Side-chain replacements in a nanobody designed against an Hpt domain

The target, an Hpt domain protein from Marinilabiliaceae, has the sequence: MIEKIKKGFINDTLNDLKTIENDLNADMANNAPEGVVEKVFMTVHKIKGTAPMVGIEGLDDIAVKMERVYNAIRNGNLSLSEEIVSNTMKLIPALKAELSNIQQNNLDSEDVNKSLRFFESLI

The starting nanobody has the sequence: DVQLVESGGGLVQPGGSLRLSCAASESIFKFWILAWYRQGPGEQRELVAVIAYNGITEYADSVKGRFTISRDNAKNMVYLLMSNLRPEDTAVYYCNRLNKGPWGQGTQVTVSS

Predicted structure:
Amino acid sequence: MIEKIKKGFINDTLNDLKTIENDLNADMANNAPEGVVEKVFMTVHKIKGTAPMVGIEGLDDIAVKMERVYNAIRNGNLSLSEEIVSNTMKLIPALKAELSNIQQNNLDSEDVNKSLRFFESLI
Amino acid sequence: DVQLVESGGGLVQPGGSLRLSCAASESIFKFWILAWYRQGPGEQRELVAVIAYNGITEYADSVKGRFTISRDNAKNMVYLLMSNLRPEDTAVYYCNRLNKGPWGQGTQVTVSS
Repeated sequence: MIEKIKKGFINDTLNDLKTIENDLNADMANNAPEGVVEKVFMTVHKIKGTAPMVGIEGLDDIAVKMERVYNAIRNGNLSLSEEIVSNTMKLIPALKAELSNIQQNNLDSEDVNKSLRFFESLI
Repeated sequence: DVQLVESGGGLVQPGGSLRLSCAASESIFKFWILAWYRQGPGEQRELVAVIAYNGITEYADSVKGRFTISRDNAKNMVYLLMSNLRPEDTAVYYCNRLNKGPWGQGTQVTVSS
């Protein structure tokens, strides 16, 4: 019943994540491009709101923690840092793997867990 | 919690039309998937129509071509336009976020000669 909706969500979100990866990799020494914080926030906000409804599991914990941190940054309560960017870049592949429905034995689950703990420590 | 309140039901003859409305008590989250369900006497609640944040819609086969779901996030409204109604469309109709509770009281639609 909802396959077109699920497919559209997956494709849109994978494209968003790819854009974020490109923006964050472009040149961290020159600061992140304008709008990237808002882009990350809106992307994980969408994941949190939509993924459970279409039956995509494994994203909620990551999306909630990233959303809280990026919301604080966009509101001026926390500054974007190289450490936040580095940990964001470690979580994005985990989000992409779950959206692609690819079993990912090659993801370092401890590395993902460390990044989640880092995000928890900020808020 | 978001509260969704259904209205617009009534008694209608076969072949008739009704427009159901669903008012949210809070602003509808932009990325939510919104749905209409129905439950006939002694039946399980079934999904009837779905609309995503990007305007994509899907319908149960039993209503395809006769029902149209729409949303207006600025007005906190979800609608179901029902056309060419049949007696088997008789049910209590509910709106909600897809696969979420809690459920409102619904609105009764009765299609009878």

The site is largely hydrophobic, comprising the target's N-terminal Met1 and Ile2, helical residues from Glu3 to Asp12, and a helical stretch from Met42 to Val54. Numbering runs sequentially along each chain, without an antibody scheme. All structures and outcomes here are model predictions, not laboratory measurements. Each round is compared with the parent, the best design so far.

Round 1. Ile33 to Trp, in the binder's CDR1, is predicted to diminish binding greatly. Isoleucine packs against the target's Ile5, Thr50 and Met53, whereas the tryptophan variant cannot be placed reliably. The indole is probably too large for the space between these residues.

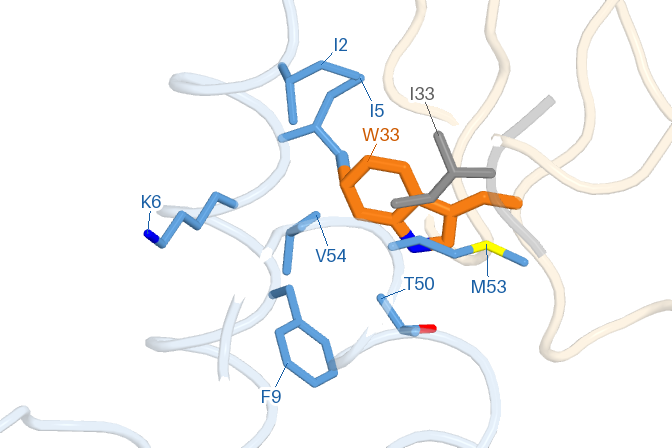
Ile33 to Trp near Ile5, Thr50 and Met53, with the old side chain gray, the new one orange and target residues blue. Throughout, dashed lines are the polar contacts of just the one model drawn; some don't hold up in repeat predictions, and the text doesn't count them.

Round 2. Ala52 to Ser, in CDR2, is superior by the score and becomes the parent. Both residues rest against the target's Ile5. Serine adds a hydroxyl with little bulk, but no new contact accounts for the gain.

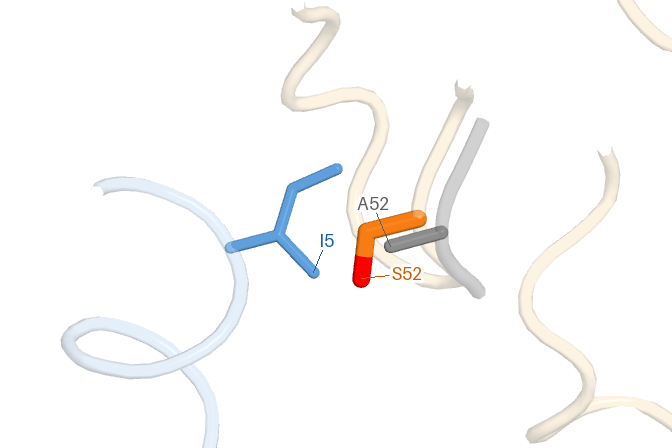
Ala52 to Ser beside the target's Ile5.

Round 3. With Ile33 to Val and, in CDR2, Ile56 to Leu, the modelled interface improves, and both are carried forward. Valine keeps the target's Met53 but gives up Ile5 and Thr50, while leucine touches Lys4 and Ile5 as isoleucine does. The binder's Glu58 trades a hydrogen bond to the backbone of Ile2 for one to that of Ile5, and its Lys100 reaches Met53. The smaller valine may let the binder settle differently, though neither replacement can be credited alone.

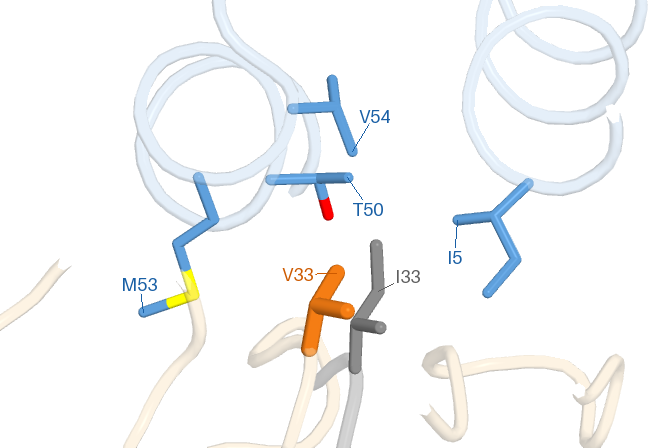
Ile33 to Val, with the target's Ile5, Thr50 and Met53.

Round 4. Tyr59 to Lys, in CDR2, leaves the score essentially level, and the parent is retained. Either side chain only grazes the target's Met1, so exchanging a ring for a charge seems to matter little at this margin.

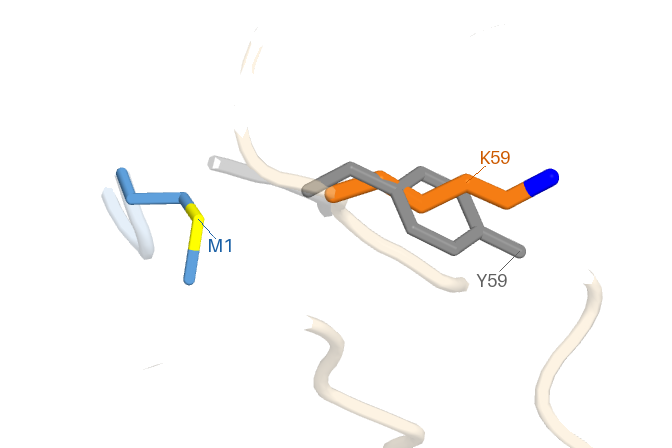
Tyr59 to Lys near the target's Met1.

Round 5. Phe29 to Gly and Lys30 to Ser, both in CDR1, are together predicted to boost binding, giving a new parent. Phenylalanine lies against the target's His45 and Gly49, and lysine brushes Met42, but neither successor holds a lasting contact. Lost contacts cannot explain the gain; the smaller residues may instead ease the loop's conformation.

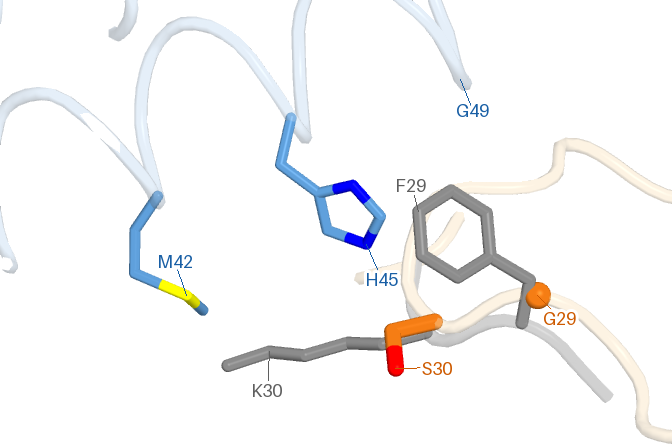
Phe29 to Gly and Lys30 to Ser, with the target's Met42, His45 and Gly49.

Round 6. Val50 to Ile with Ser52 to Val, both in CDR2, is far inferior by the score. In the parent, both positions touch the target's Ile5, and Val50 also meets Ile2. The variant has no dependable binding geometry, perhaps because enlarging two neighbours crowds Ile5.

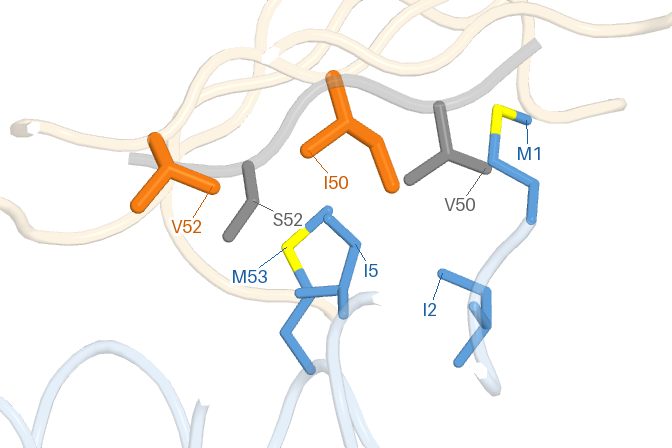
Val50 to Ile and Ser52 to Val, facing the target's Ile2 and Ile5.

Round 7. The modelled interface deteriorates sharply with Phe31 to Arg in CDR1 and Leu98 to Val in CDR3. Phe31 covers the target's Met42, His45 and Lys46, and Leu98 spans Ile2 and Met53, but the variant's placement is uncertain. Arginine would bring positive charge close to Lys46 and valine would shorten a hydrophobic contact; either could be responsible.

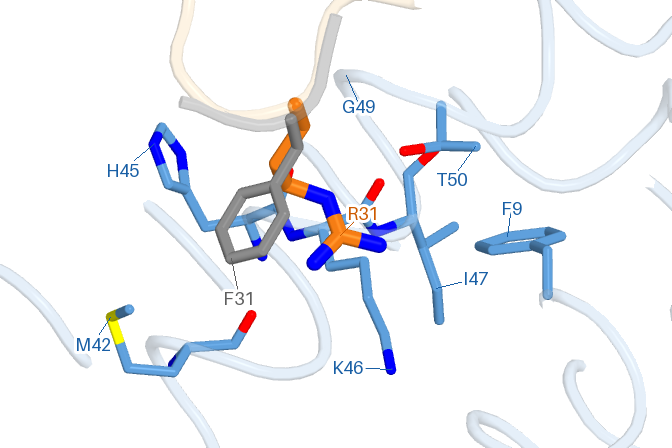
Phe31 to Arg, laid onto the parent's pose, near the target's Met42, His45 and Lys46.

Round 8. Ser52 to Met and Tyr53 to Asn, in CDR2, are predicted to diminish binding severely. In the parent, serine touches the target's Ile5 and tyrosine packs against Phe9, Lys46 and Thr50. No trustworthy complex emerges for the variant. Methionine may overfill a small space, and asparagine offers little of the ring's surface, but the effects are not separated.

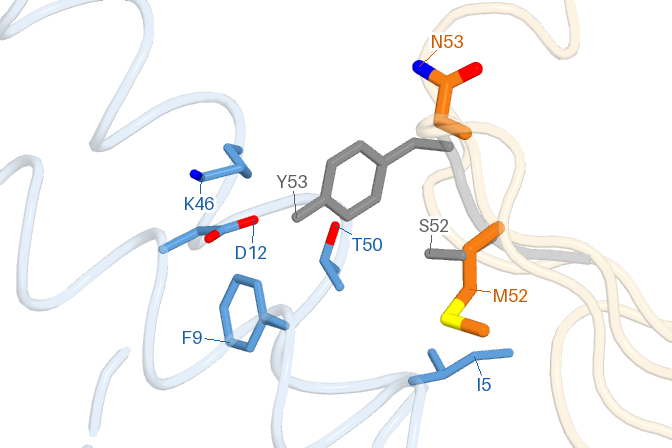
Tyr53 to Asn and Ser52 to Met, laid onto the parent's pose, with the target's Ile5, Phe9, Lys46 and Thr50.

Round 9. Asn99 to Tyr, in CDR3, is markedly inferior by the score. Asparagine hydrogen-bonds to the backbone of the target's Met53. Tyrosine lies against Ile2 instead, and the binder's Lys100 also loses Met53. The short polar residue appears to anchor CDR3 in a way that added packing cannot match.

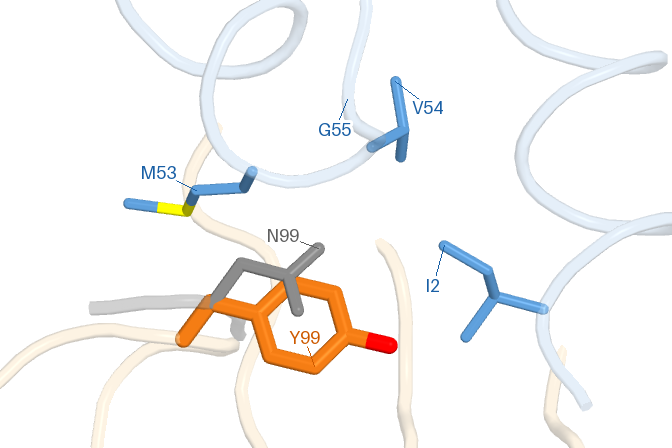
Asn99 to Tyr, with the target's Ile2 and Met53.

Round 10. Under Leu98 to Ser, the modelled interface deteriorates greatly. Serine loses the target's Ile2 and scarcely reaches Met53. The binder's Trp32 and Arg97 also leave Met53, and its Tyr53 leaves Phe9, although Val33 gains Thr50. Leucine's hydrophobic bulk therefore seems to support contacts well beyond its own.

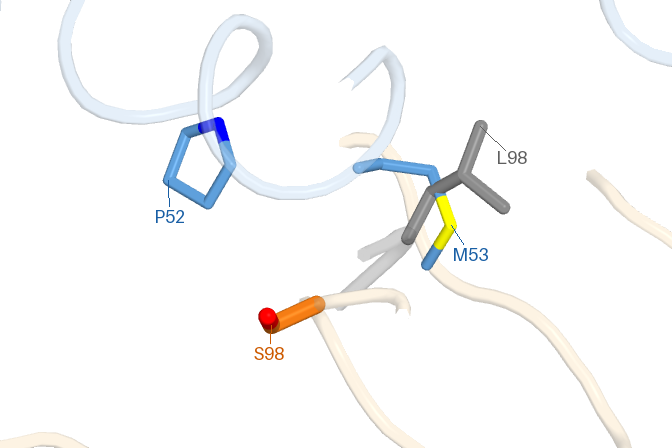
Leu98 to Ser near the target's Pro52 and Met53, with the parent laid onto the new pose.

Round 11. Val33 to Ile and Ser52 to Ala, which restore two starting residues, are predicted to diminish binding. Isoleucine adds the target's Thr50 to the Met53 contact, and alanine touches Ile5 just as serine does. The contacts do not explain the decline, but it agrees with rounds 2 and 3.

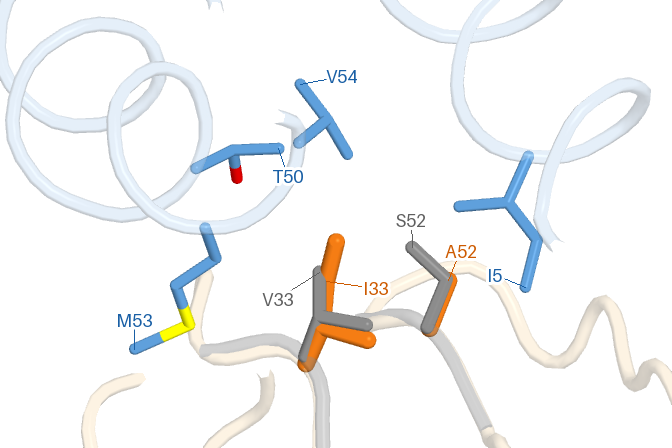
Val33 to Ile and Ser52 to Ala, with the target's Ile5, Thr50 and Met53.

Round 12. The pair Leu56 to Thr and Leu98 to Phe proves far inferior by the score. Threonine packs against the target's Lys4 and Ile5, which Leu56 by now only skims. Phenylalanine keeps Ile2 but loses Met53, as do the binder's Asn99, with its hydrogen bond, and Lys100. These losses suggest that the ring displaces CDR3, although threonine may contribute.

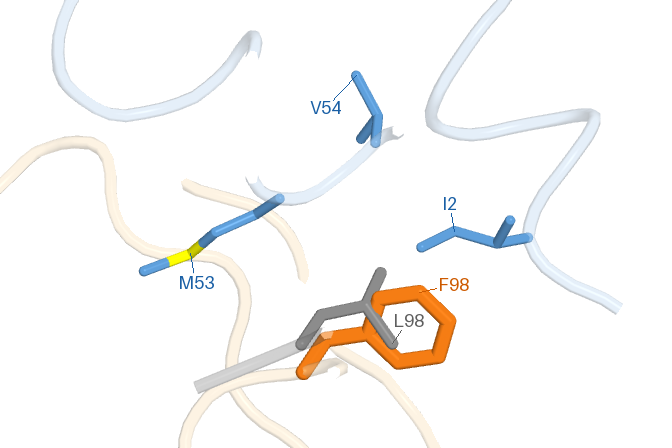
Leu98 to Phe, with the target's Ile2, Met53 and Val54.

Round 13. Phe31 to Gln, combined with Glu58 to Tyr in CDR2, is predicted to diminish binding steeply. The parent's Glu58 packs along the target's N-terminus and hydrogen-bonds to the backbone of Glu3, Lys4 and Ile5; the variant finds no convincing position. A carboxylate suits the exposed amides at the start of a helix, a role tyrosine would fill poorly. Losing the ring at position 31 may also count.

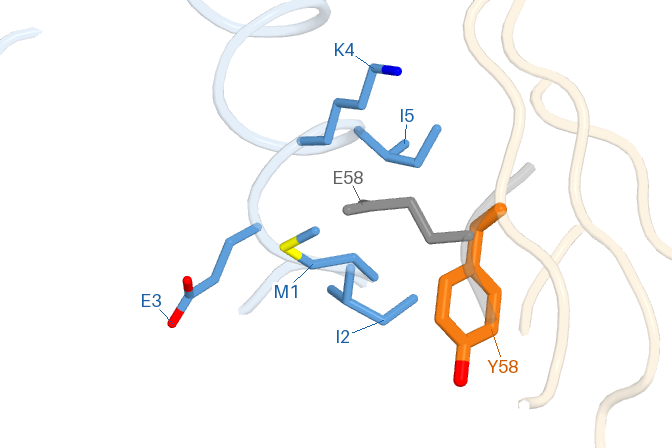
Glu58 to Tyr beside the target's Met1, Ile2, Glu3, Lys4 and Ile5.

Round 14. When Phe31 to Gly accompanies Lys100 to Gly in CDR3, the modelled interface deteriorates substantially. Gly31 keeps the backbone hydrogen bond to the target's Thr50 but loses Met42, His45 and Lys46, and Gly100 no longer holds Met53. Lost packing and added loop flexibility are plausible causes, at either position.

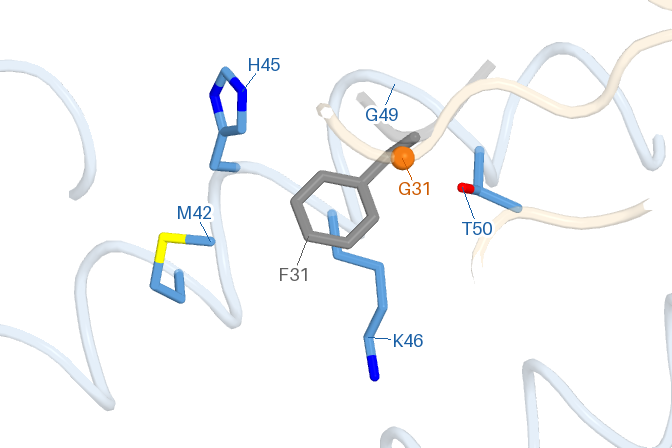
Phe31 to Gly, with the target's Met42, His45, Lys46 and Thr50.

Round 15. Leu98 to Ile is inferior by the score, though less drastically than serine. Both isomers contact the target's Ile2 and Met53, so the contacts leave the difference unexplained. Branching nearer the backbone may fit less well, implying that shape matters alongside hydrophobicity.

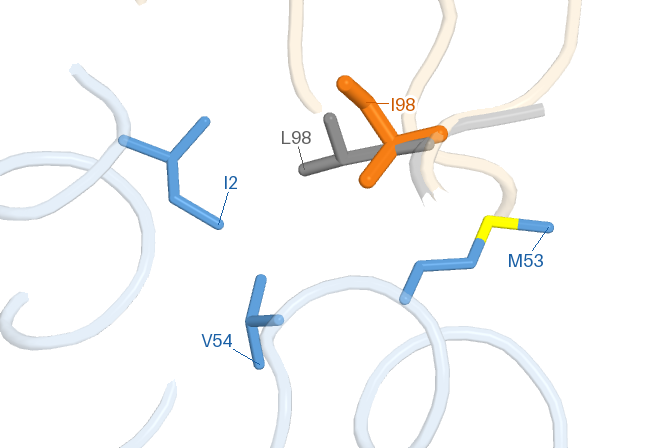
Leu98 to Ile near the target's Ile2 and Met53.

Round 16. Phe31 to Tyr with Leu56 to Tyr is predicted to diminish binding greatly. Tyr31 preserves the phenylalanine's contacts, and Tyr56 packs against the target's Lys4 and Ile5. However, the binder's Val50 and Glu58 lose Ile2, and Glu58 loses its hydrogen bond to Glu3. The larger residue at 56 may disturb the target's N-terminus, though a cost from the hydroxyl at 31 cannot be excluded.

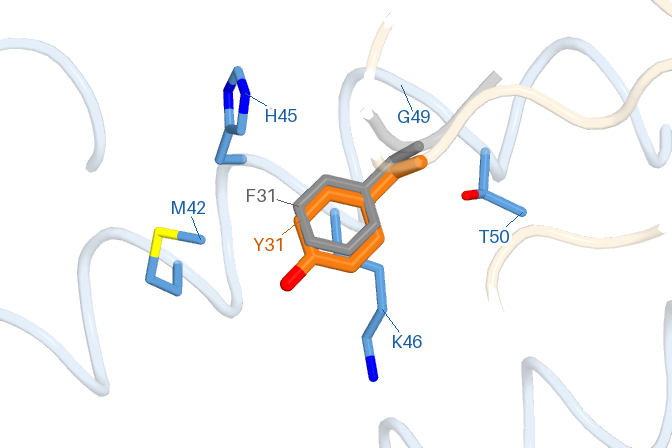
Phe31 to Tyr, with the target's Met42, His45, Lys46 and Thr50.

The best design is that of round 5, which carries Phe29 to Gly, Lys30 to Ser, Ile33 to Val, Ala52 to Ser and Ile56 to Leu. It is far superior to the start by the score, and its interface is predicted with confidence.

Its sequence is: DVQLVESGGGLVQPGGSLRLSCAASESIGSFWVLAWYRQGPGEQRELVAVISYNGLTEYADSVKGRFTISRDNAKNMVYLLMSNLRPEDTAVYYCNRLNKGPWGQGTQVTVSS

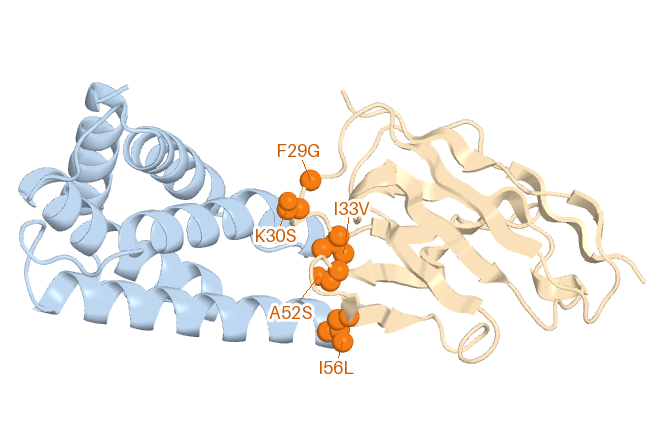
The final complex, with the target pale blue, the binder pale orange and side chains that differ from the start as orange spheres.

Against this target, the predictions favor a binder that surrounds the target's Met53, using Trp32, Val33, Arg97, Leu98 and Lys100. Single replacements give the clearest support to leucine at binder position 98, bridging Ile2 and Met53, and to asparagine at 99, hydrogen-bonding to the Met53 backbone. Paired replacements suggest, less firmly, keeping a carboxylate at 58 for the start of the first helix, phenylalanine at 31 over Met42, His45 and Lys46, and tyrosine at 53 against Phe9, Lys46 and Thr50.

Elsewhere the predictions favor compact side chains: valine at binder positions 33 and 50, serine at 52, and glycine and serine at 29 and 30. Position 59 tolerates lysine as well as tyrosine. The changes to avoid are large rings at 33 or 99, a polar or reshaped residue at 98, and probably added bulk at 50, 52 or 56, around the target's Ile5.